A tyrosine flanked by two arginines, in a loop between strands, is the most distinctive residue of the site considered here. The target is a YdhG-like domain-containing protein from unclassified Candidatus Dadabacteria, possibly a single domain of the full protein, and the binder is a helical minibinder of 63 residues. All structures and outcomes below are computed, and none rests on a binding measurement.

Target sequence: MTIDEYMAKVPAGRRGRVEEIMGRTRSWFPDARITIRYRIPTFVIGRNWVSVANQKGYVSVYTCSQEHIAPYIEKHPGIKHGTGCLNFRDRDEIDFGDLMEVVSRALTMKKA

Starting binder: SKEEERRRKLYAEAIEEVKNIKDPEERFDAFMDKLLEKIPDEEAAAIIENLYLLEELRKLVAQ

Predicted structure:
Amino acid sequence: MTIDEYMAKVPAGRRGRVEEIMGRTRSWFPDARITIRYRIPTFVIGRNWVSVANQKGYVSVYTCSQEHIAPYIEKHPGIKHGTGCLNFRDRDEIDFGDLMEVVSRALTMKKA
Amino acid sequence: SKEEERRRKLYAEAIEEVKNIKDPEERFDAFMDKLLEKIPDEEAAAIIENLYLLEELRKLVAQ
């Protein structure tokens, strides 16, 4: 499955948000490789990664650690989240300045 | 539980389908592809959001 094939399956009402997150990530980290991993768009630098996906109730940004998402959650305590992911409901605004920090941590912080 | 047993059977099935892949990272990625095809989207999302479960699955596939 290609990125274009994935995006074609995203509902029209969600597609713009997924595209904006991906577009900003590409702009922030132009050296990141883009691929499909776990059936979702994933940006990769070495062993570091961040993924963006449409889900039933929200658009999600996945990382491998709570440490990566913690700064966003601290500033936006009402946001839904998993153990390493941010879950943006349709009514949630995305703060792209704060999201840039999450993505930066996910793509550049050393893994143990 | 019956749900846990169903899920473990699906894990075993997906492991068998990828057992011949030598590279551990490639094997785990292929395992995830096979597993996620076998379950509803809501269940797939729940697995992907859970870092602790993903680590346990990685260990399971590495065996």
């Amino acid at each position: 499955m290609t990125i274009d094939e994935y995006m074609a399956k995203v509902p029209a009402g969600r597609r713009g948000r997924v595209e904006e997150i991906m577009g900003r990530t590409r702009s922030w980290f132009p050296d990141a490789r883009i691929t499909i991993r776990y059936r979702i768009p994933t940006f990769v630098i070495g062993r570091n990664w961040v993924s963006v996906a449409n889900q039933k109730g929200y658009v999600s940004v996945y990382t491998c650690s709570q440490e990566h998402i913690a700064p966003y959650i601290e500033k936006h305590p009402g946001i839904k989240h998993g153990t390493g992911c941010l879950n943006f409901r349709d009514r949630d605004e995305i703060d792209f300045g704060d999201l840039m920090e999450v993505v930066s941590r996910a793509l550049t912080m050393k893994k143990a | 539980s019956k749900e846990e047993e169903r899920r473990r059977k699906l894990y075993a099935e997906a492991i068998e389908e990828v057992k011949n892949i030598k590279d551990p990272e490639e094997r785990f990625d292929a395992f995830m592809d096979k597993l996620l095809e076998k379950i509803p989207d809501e269940e797939a999302a729940a697995i992907i959001e859970n870092l602790y479960l993903l680590e346990e699955l990685r260990k399971l596939v590495a065996q």

That tyrosine is the target's Y38, between R37 and R39. The site also includes strand residues such as W49, Q55, Y58, Y62 and C85, and loops carrying C64 and T83. Each variant makes one edit to the incumbent, the best design so far, and is compared with it. The first incumbent is the starting binder, which cannot be placed on the target with confidence.

## Variant 1: I48L

Modelling I48L suggests better binding to the target. Whereas the starting binder has no reliable placement, L48 in helix 3 now rests against the target's Y38 and Y62. Leucine is as hydrophobic as isoleucine but branches farther from the backbone, which may suit both the helix and these aromatic rings. The edit is carried forward.

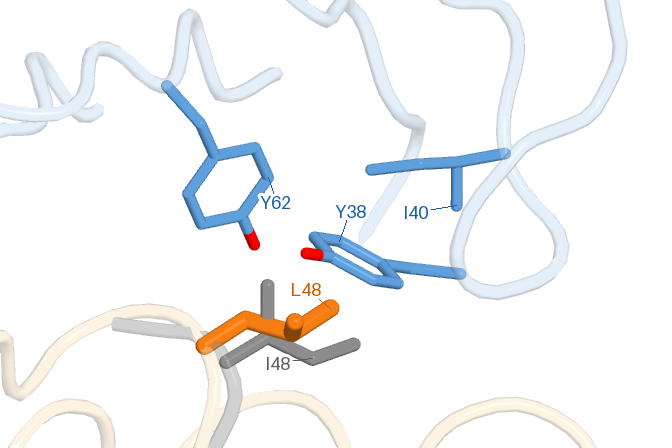
I48L with the target's Y38, I40 and Y62; in the close-ups, the old side chain is gray, the new one orange and target residues blue. In every panel, a dashed line is a polar contact in that particular model; a bond that most other predictions lack is treated as absent in the text.

## Variant 2: A45T

The A45T variant is predicted to bind worse and is dropped. The binder's A45, in helix 3, lies against the target's Q55. Threonine keeps that contact and adds a hydrogen bond to Q55, so the contacts alone do not explain the loss. Its lower helix propensity may offset the new bond.

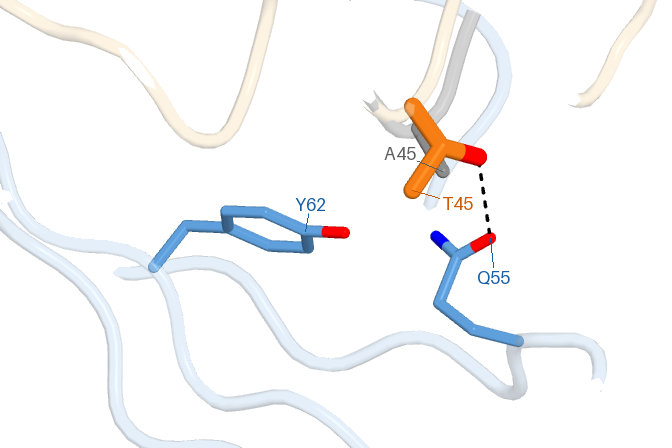
A45T with the target's Q55 and Y62.

## Variant 3: A45P

For A45P, the computed effect on binding is unfavorable. Proline still touches the target's Q55, and the binder's E37 gains a salt bridge with R39. However, the binder's E42 loses its salt bridge with K56, and L48 loses contact with Y38. Proline lacks a backbone amide hydrogen and may distort helix 3 enough to cause these changes. Alanine stays.

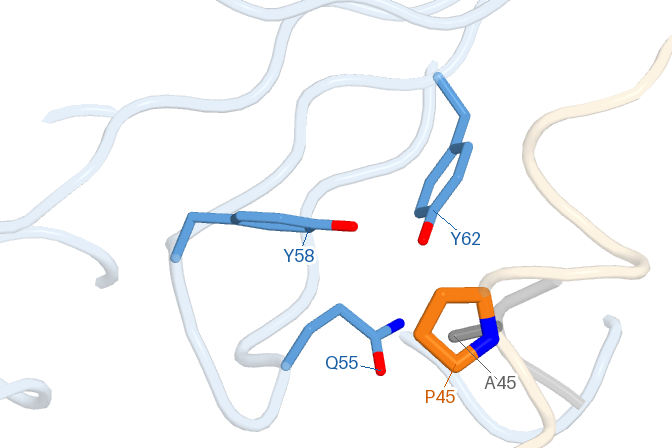
A45P with the target's Q55, Y58 and Y62.

## Variant 4: E49M

E49M appears strongly detrimental to predicted binding. In the incumbent, E49 of helix 3 hydrogen bonds to the target's Y58, lies against C85 and uses its backbone to hydrogen bond with T83. With methionine, no reliable binding arrangement is found. The side chain is similarly long and flexible but has no carboxylate, which suggests that the polar link to Y58 matters. The edit is discarded.

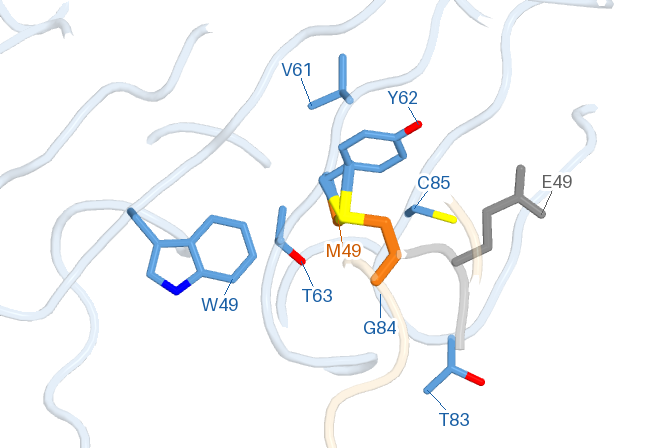
E49M with the target's W49, V61, Y62, T63, T83, G84 and C85.

## Variant 5: E49F

With E49F, the predicted affinity of the binder for the target falls sharply. The binder again has no dependable placement. A phenyl ring could in principle pack among the target's tyrosines, but it cannot replace glutamate's hydrogen bond to Y58. Since flexible and aromatic hydrophobic residues both fare badly, the position probably needs a polar acceptor. Glutamate is retained.

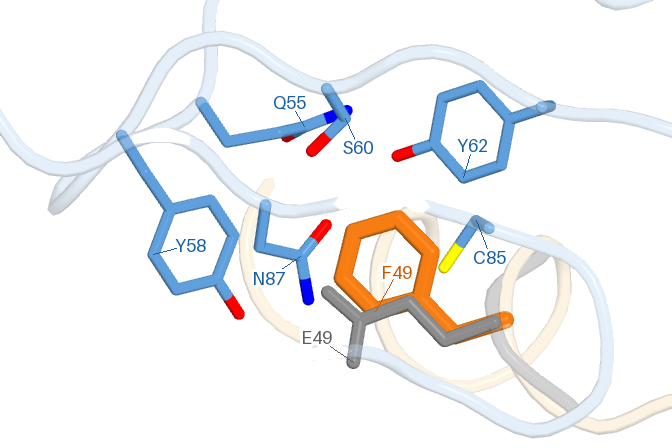
E49F, laid onto the incumbent's pose, with the target's Q55, Y58, S60, Y62, C85 and N87.

## Variant 6: L36E

With L36E applied, binding is expected to be greatly reduced. The binder's L36, in helix 2, sits against the target's Y38 and R39, and the glutamate variant cannot be positioned with confidence. An acid might seem a natural partner for R39, but leucine probably supplies a nonpolar surface for the tyrosine ring and the arginine's hydrocarbon stem. Leucine stays.

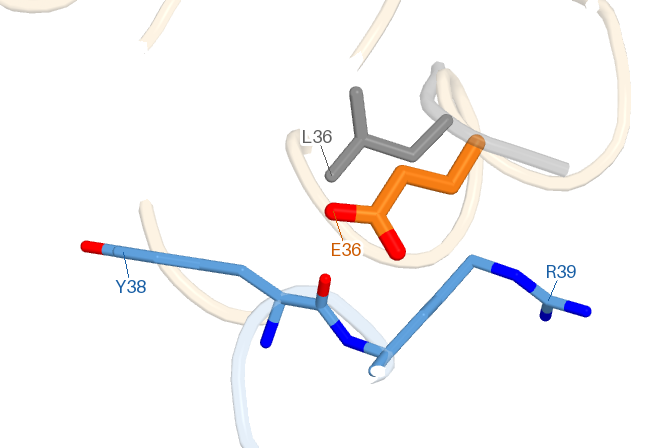
L36E, laid onto the incumbent's pose, with the target's Y38 and R39.

## Variant 7: A45S

Modelling A45S suggests poorer binding to the target. Serine remains against the target's Q55, as alanine does, and its hydroxyl makes no hydrogen bond to the target. The unchanged contact offers no explanation, although serine, like threonine and proline, supports a helix less well than alanine. The incumbent stands.

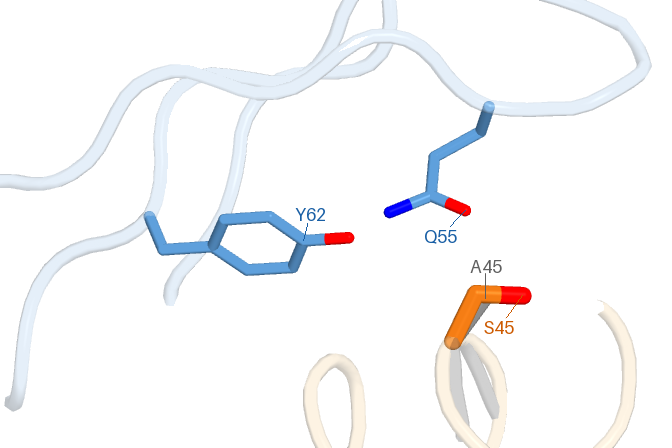
A45S with the target's Q55 and Y62.

## Variant 8: D29L

The D29L variant is predicted to bind better and becomes the incumbent. The binder's D29, in helix 2, forms a salt bridge with the target's R37 and a hydrogen bond to Y38. Leucine gives up both and packs against the same residues. Covering the arginine stem and tyrosine ring is plausibly worth more than polar bonds that compete with water, and leucine also favors the helix.

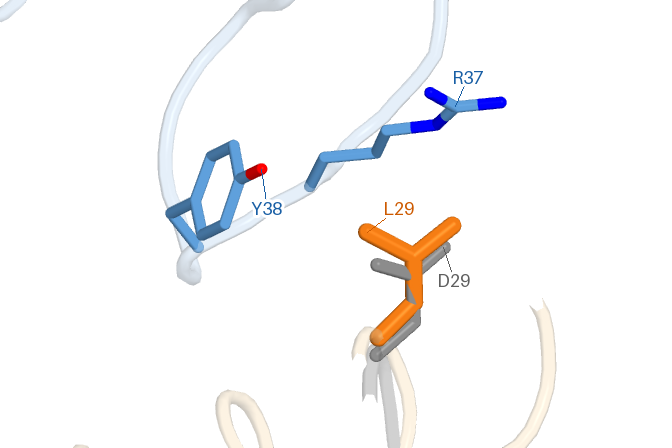
D29L with the target's R37 and Y38.

## Variant 9: L36W

For L36W, the computed effect on binding is unfavorable. Tryptophan preserves leucine's packing against the target's Y38 and R39 and adds a hydrogen bond to the Y38 backbone, so the contacts do not account for the decline. Taken with L36E, the result suggests that this position prefers a nonpolar side chain of moderate size. The edit is not kept.

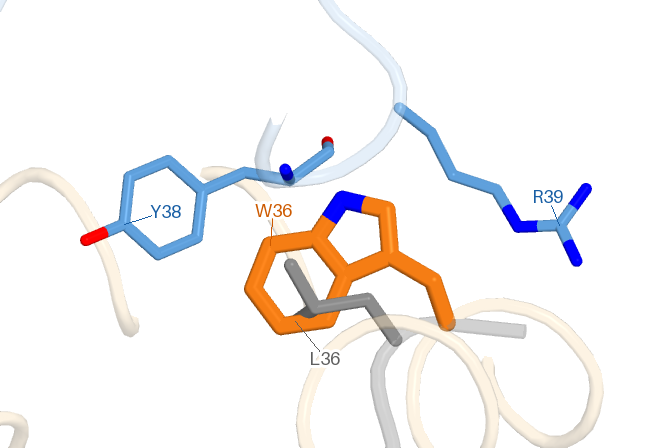
L36W with the target's Y38 and R39.

## Variant 10: N50Y

N50Y appears highly detrimental to predicted binding. The binder's N50, in the loop between helices 3 and 4, only grazes the target's T83, and tyrosine finds no lasting partner. The binder shifts, gaining contacts from L48 to the target's I40, from E49 to N87 and from L51 to Y38. Meanwhile A45 leaves Q55, and E49 loses its backbone hydrogen bonds with T83. Asparagine may shape the turn that presents its neighbors to the target, and it is retained.

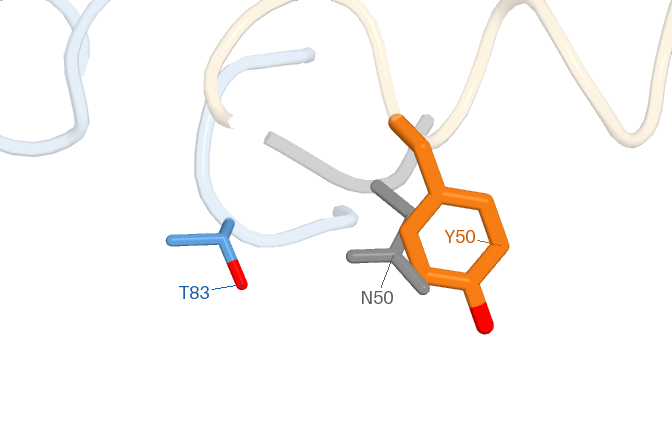
N50Y with the target's T83.

## Variant 11: L51D

With L51D, predicted affinity falls steeply. The binder's L51, in helix 4, contacts the target's C64, S65, T83 and G84, and its backbone hydrogen bonds to T83. Aspartate leaves the binder without a credible placement. A likely reason is the cost of pressing a charge against these uncharged loop residues. The variant is dropped.

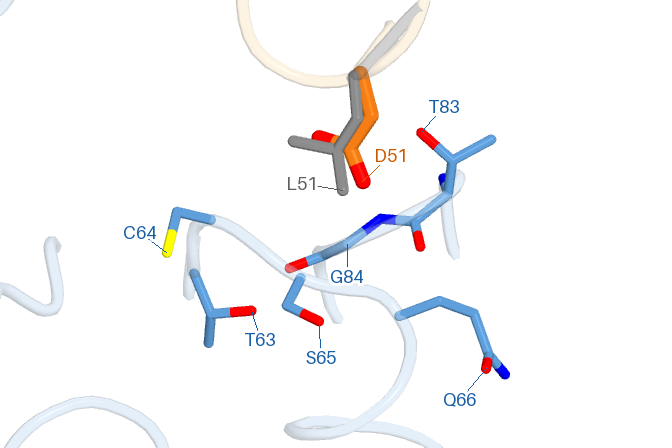
L51D, laid onto the incumbent's pose, with the target's T63, C64, S65, Q66, T83 and G84.

## Variant 12: L51A

With L51A applied, binding is expected to be enhanced. Alanine keeps the contact with the target's C64 and the backbone hydrogen bond to T83, but no longer packs against S65, T83 or G84. The binder's E49 loses part of its backbone hydrogen bonding to T83, while L54 gains contact with the target's W49. A small nonpolar side chain may let helix 4 settle more comfortably without introducing aspartate's charge. The edit is carried forward.

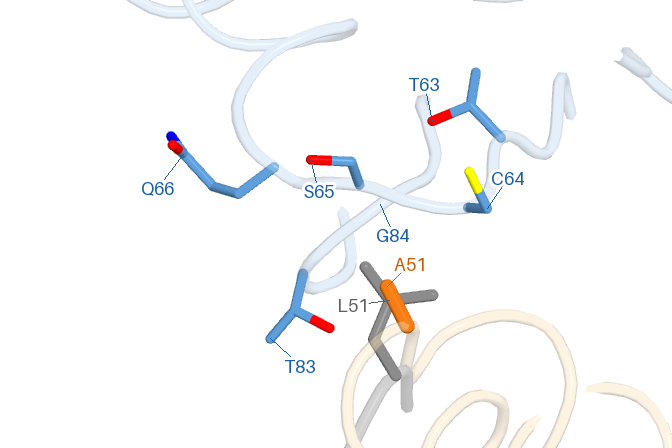
L51A with the target's T63, C64, S65, Q66, T83 and G84.

## Variant 13: E37N

Modelling E37N suggests essentially unchanged binding. The binder's E37, in helix 2, makes only marginal contact with the target's R39, whereas asparagine hydrogen bonds to it. A bond at the edge of the interface may be worth little, particularly when it replaces a complementary charge. The incumbent keeps glutamate.

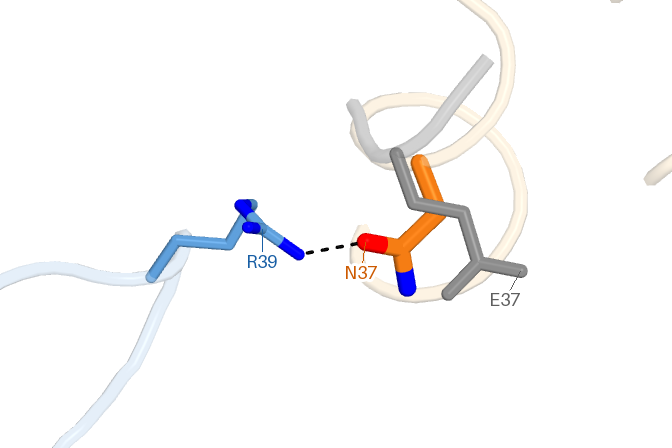
E37N with the target's R39.

## Variant 14: A45T

The A45T variant, now made on an incumbent carrying D29L and L51A, shows no clear predicted gain or loss. Threonine again adds a hydrogen bond to the target's Q55 while packing against it, and this time the binder's E49 also gains one to N87. The contrast with variant 2 suggests that the cost of threonine depends on the rest of the interface. Alanine is kept.

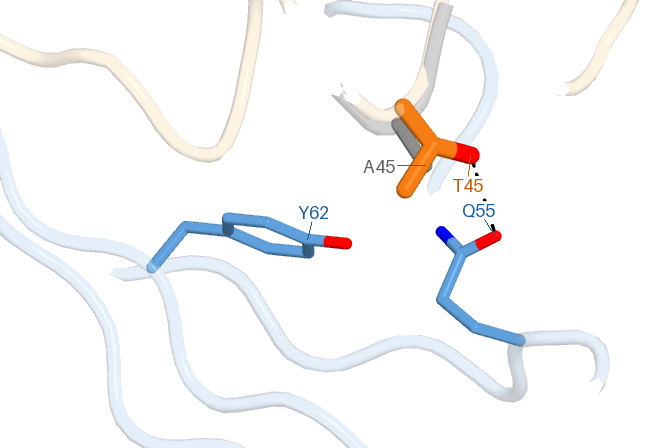
A45T with the target's Q55 and Y62.

## Variant 15: D33Y

For D33Y, the computed effect on binding is strongly unfavorable. The binder's D33, in helix 2, merely brushes the target's R39, yet tyrosine leaves no trustworthy model of the complex. So faint a contact does not explain so large a loss. The ring may crowd the Y38 loop, or the negative charge may be useful near the arginines. Aspartate stays.

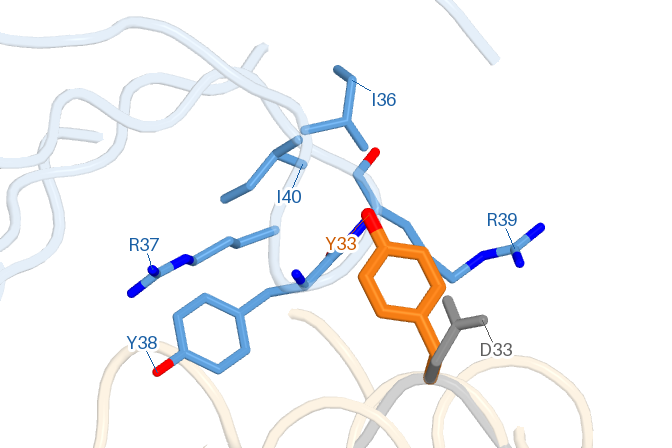
D33Y, laid onto the incumbent's pose, with the target's I36, R37, Y38, R39 and I40.

## Variant 16: A45G

A45G appears detrimental to predicted binding. Without alanine's methyl group, the packing against the target's Q55 dwindles to slight contact with Q55 and Y62. Glycine also makes a helix more flexible. Across the edits at this position, alanine seems to offer the best combination of compact packing and helix support, and it remains in place.

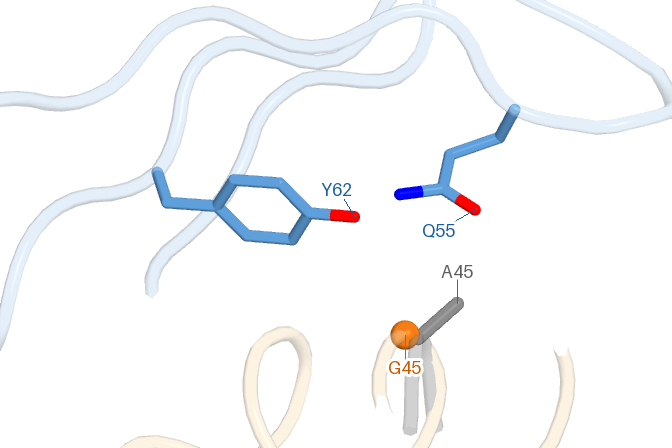
A45G with the target's Q55 and Y62.

## Variant 17: L29R

With L29R, predicted affinity falls markedly. Arginine still lies against the target's R37, but brings like charges together and loses leucine's contact with Y38. New contacts elsewhere, the binder's E25 against R47 and D33 hydrogen bonding to the Y38 backbone, do not compensate. Charge repulsion and lost packing probably both contribute. The edit is discarded.

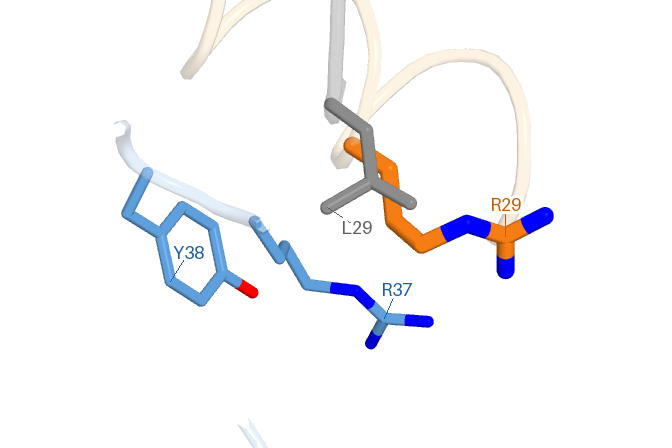
L29R with the target's R37 and Y38.

## Variant 18: E26K

With E26K applied, binding is expected to be maintained. Neither glutamate nor lysine at this helix 2 position makes a persistent contact with the target. The charge reversal is probably tolerated because it lies outside the interface. With no advantage to the edit, the incumbent stands.

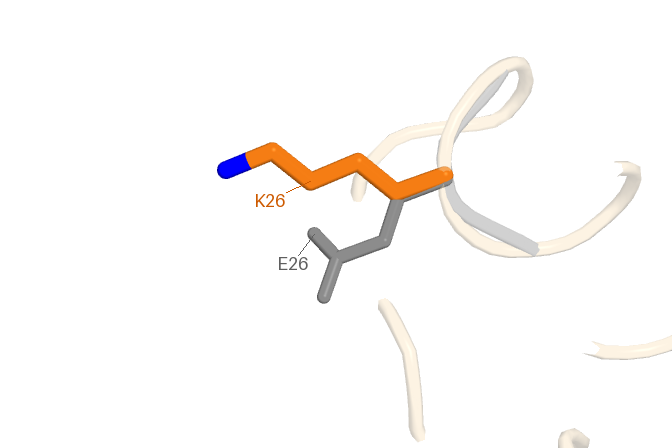
E26K, with no target residue close enough to be drawn.

## The resulting design

The best design is variant 12, which carries I48L, D29L and L51A. It is predicted to bind far better than the starting binder, and its interface is modelled with confidence.

Final binder: SKEEERRRKLYAEAIEEVKNIKDPEERFLAFMDKLLEKIPDEEAAAILENAYLLEELRKLVAQ

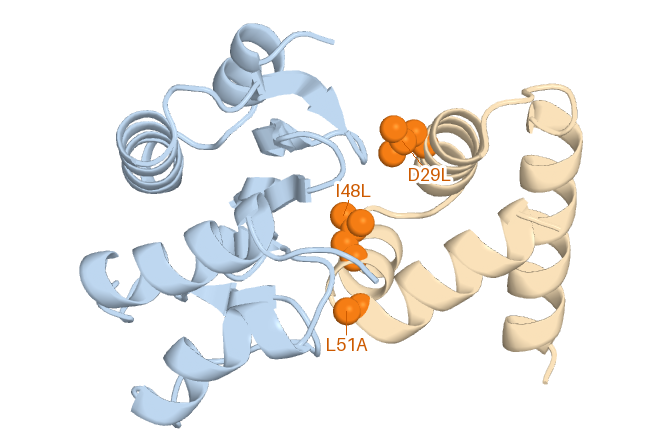
The final complex, with the target in pale blue, the binder in pale orange and side chains that differ from the start as orange spheres.

## What the target wants

The predictions favor nonpolar packing around the target's Y38, supplied by the binder's L29, M32, L36 and L48. These leucines also reach the target's R37, R39 and Y62, respectively. The binder's E25 adds a salt bridge with R37, although neither E25 nor M32 is tested by an edit.

Along the rest of the site, they favor alanine at binder position 45 against Q55 and glutamate at 49 to hydrogen bond with Y58. Asparagine is preferred in the turn at 50, followed by a small nonpolar residue at 51 against C64. The backbones of E49 and A51 hydrogen bond with the target's T83, while the binder's Y52 rests on T83 and L54 on W49. The binder's R58 remains near the like charge of the target's K111, with untested consequences.

The predictions disfavor positive charge at binder position 29, acids at 36 and 51, hydrophobic replacements for E49, large aromatic residues at 33, 36 and 50, and proline, glycine or serine at 45. An added hydrogen bond at 36, 37 or 45 brings no computed gain. Overall, they favor modestly sized nonpolar side chains, with the polar contacts to the target's Y58 and T83 preserved.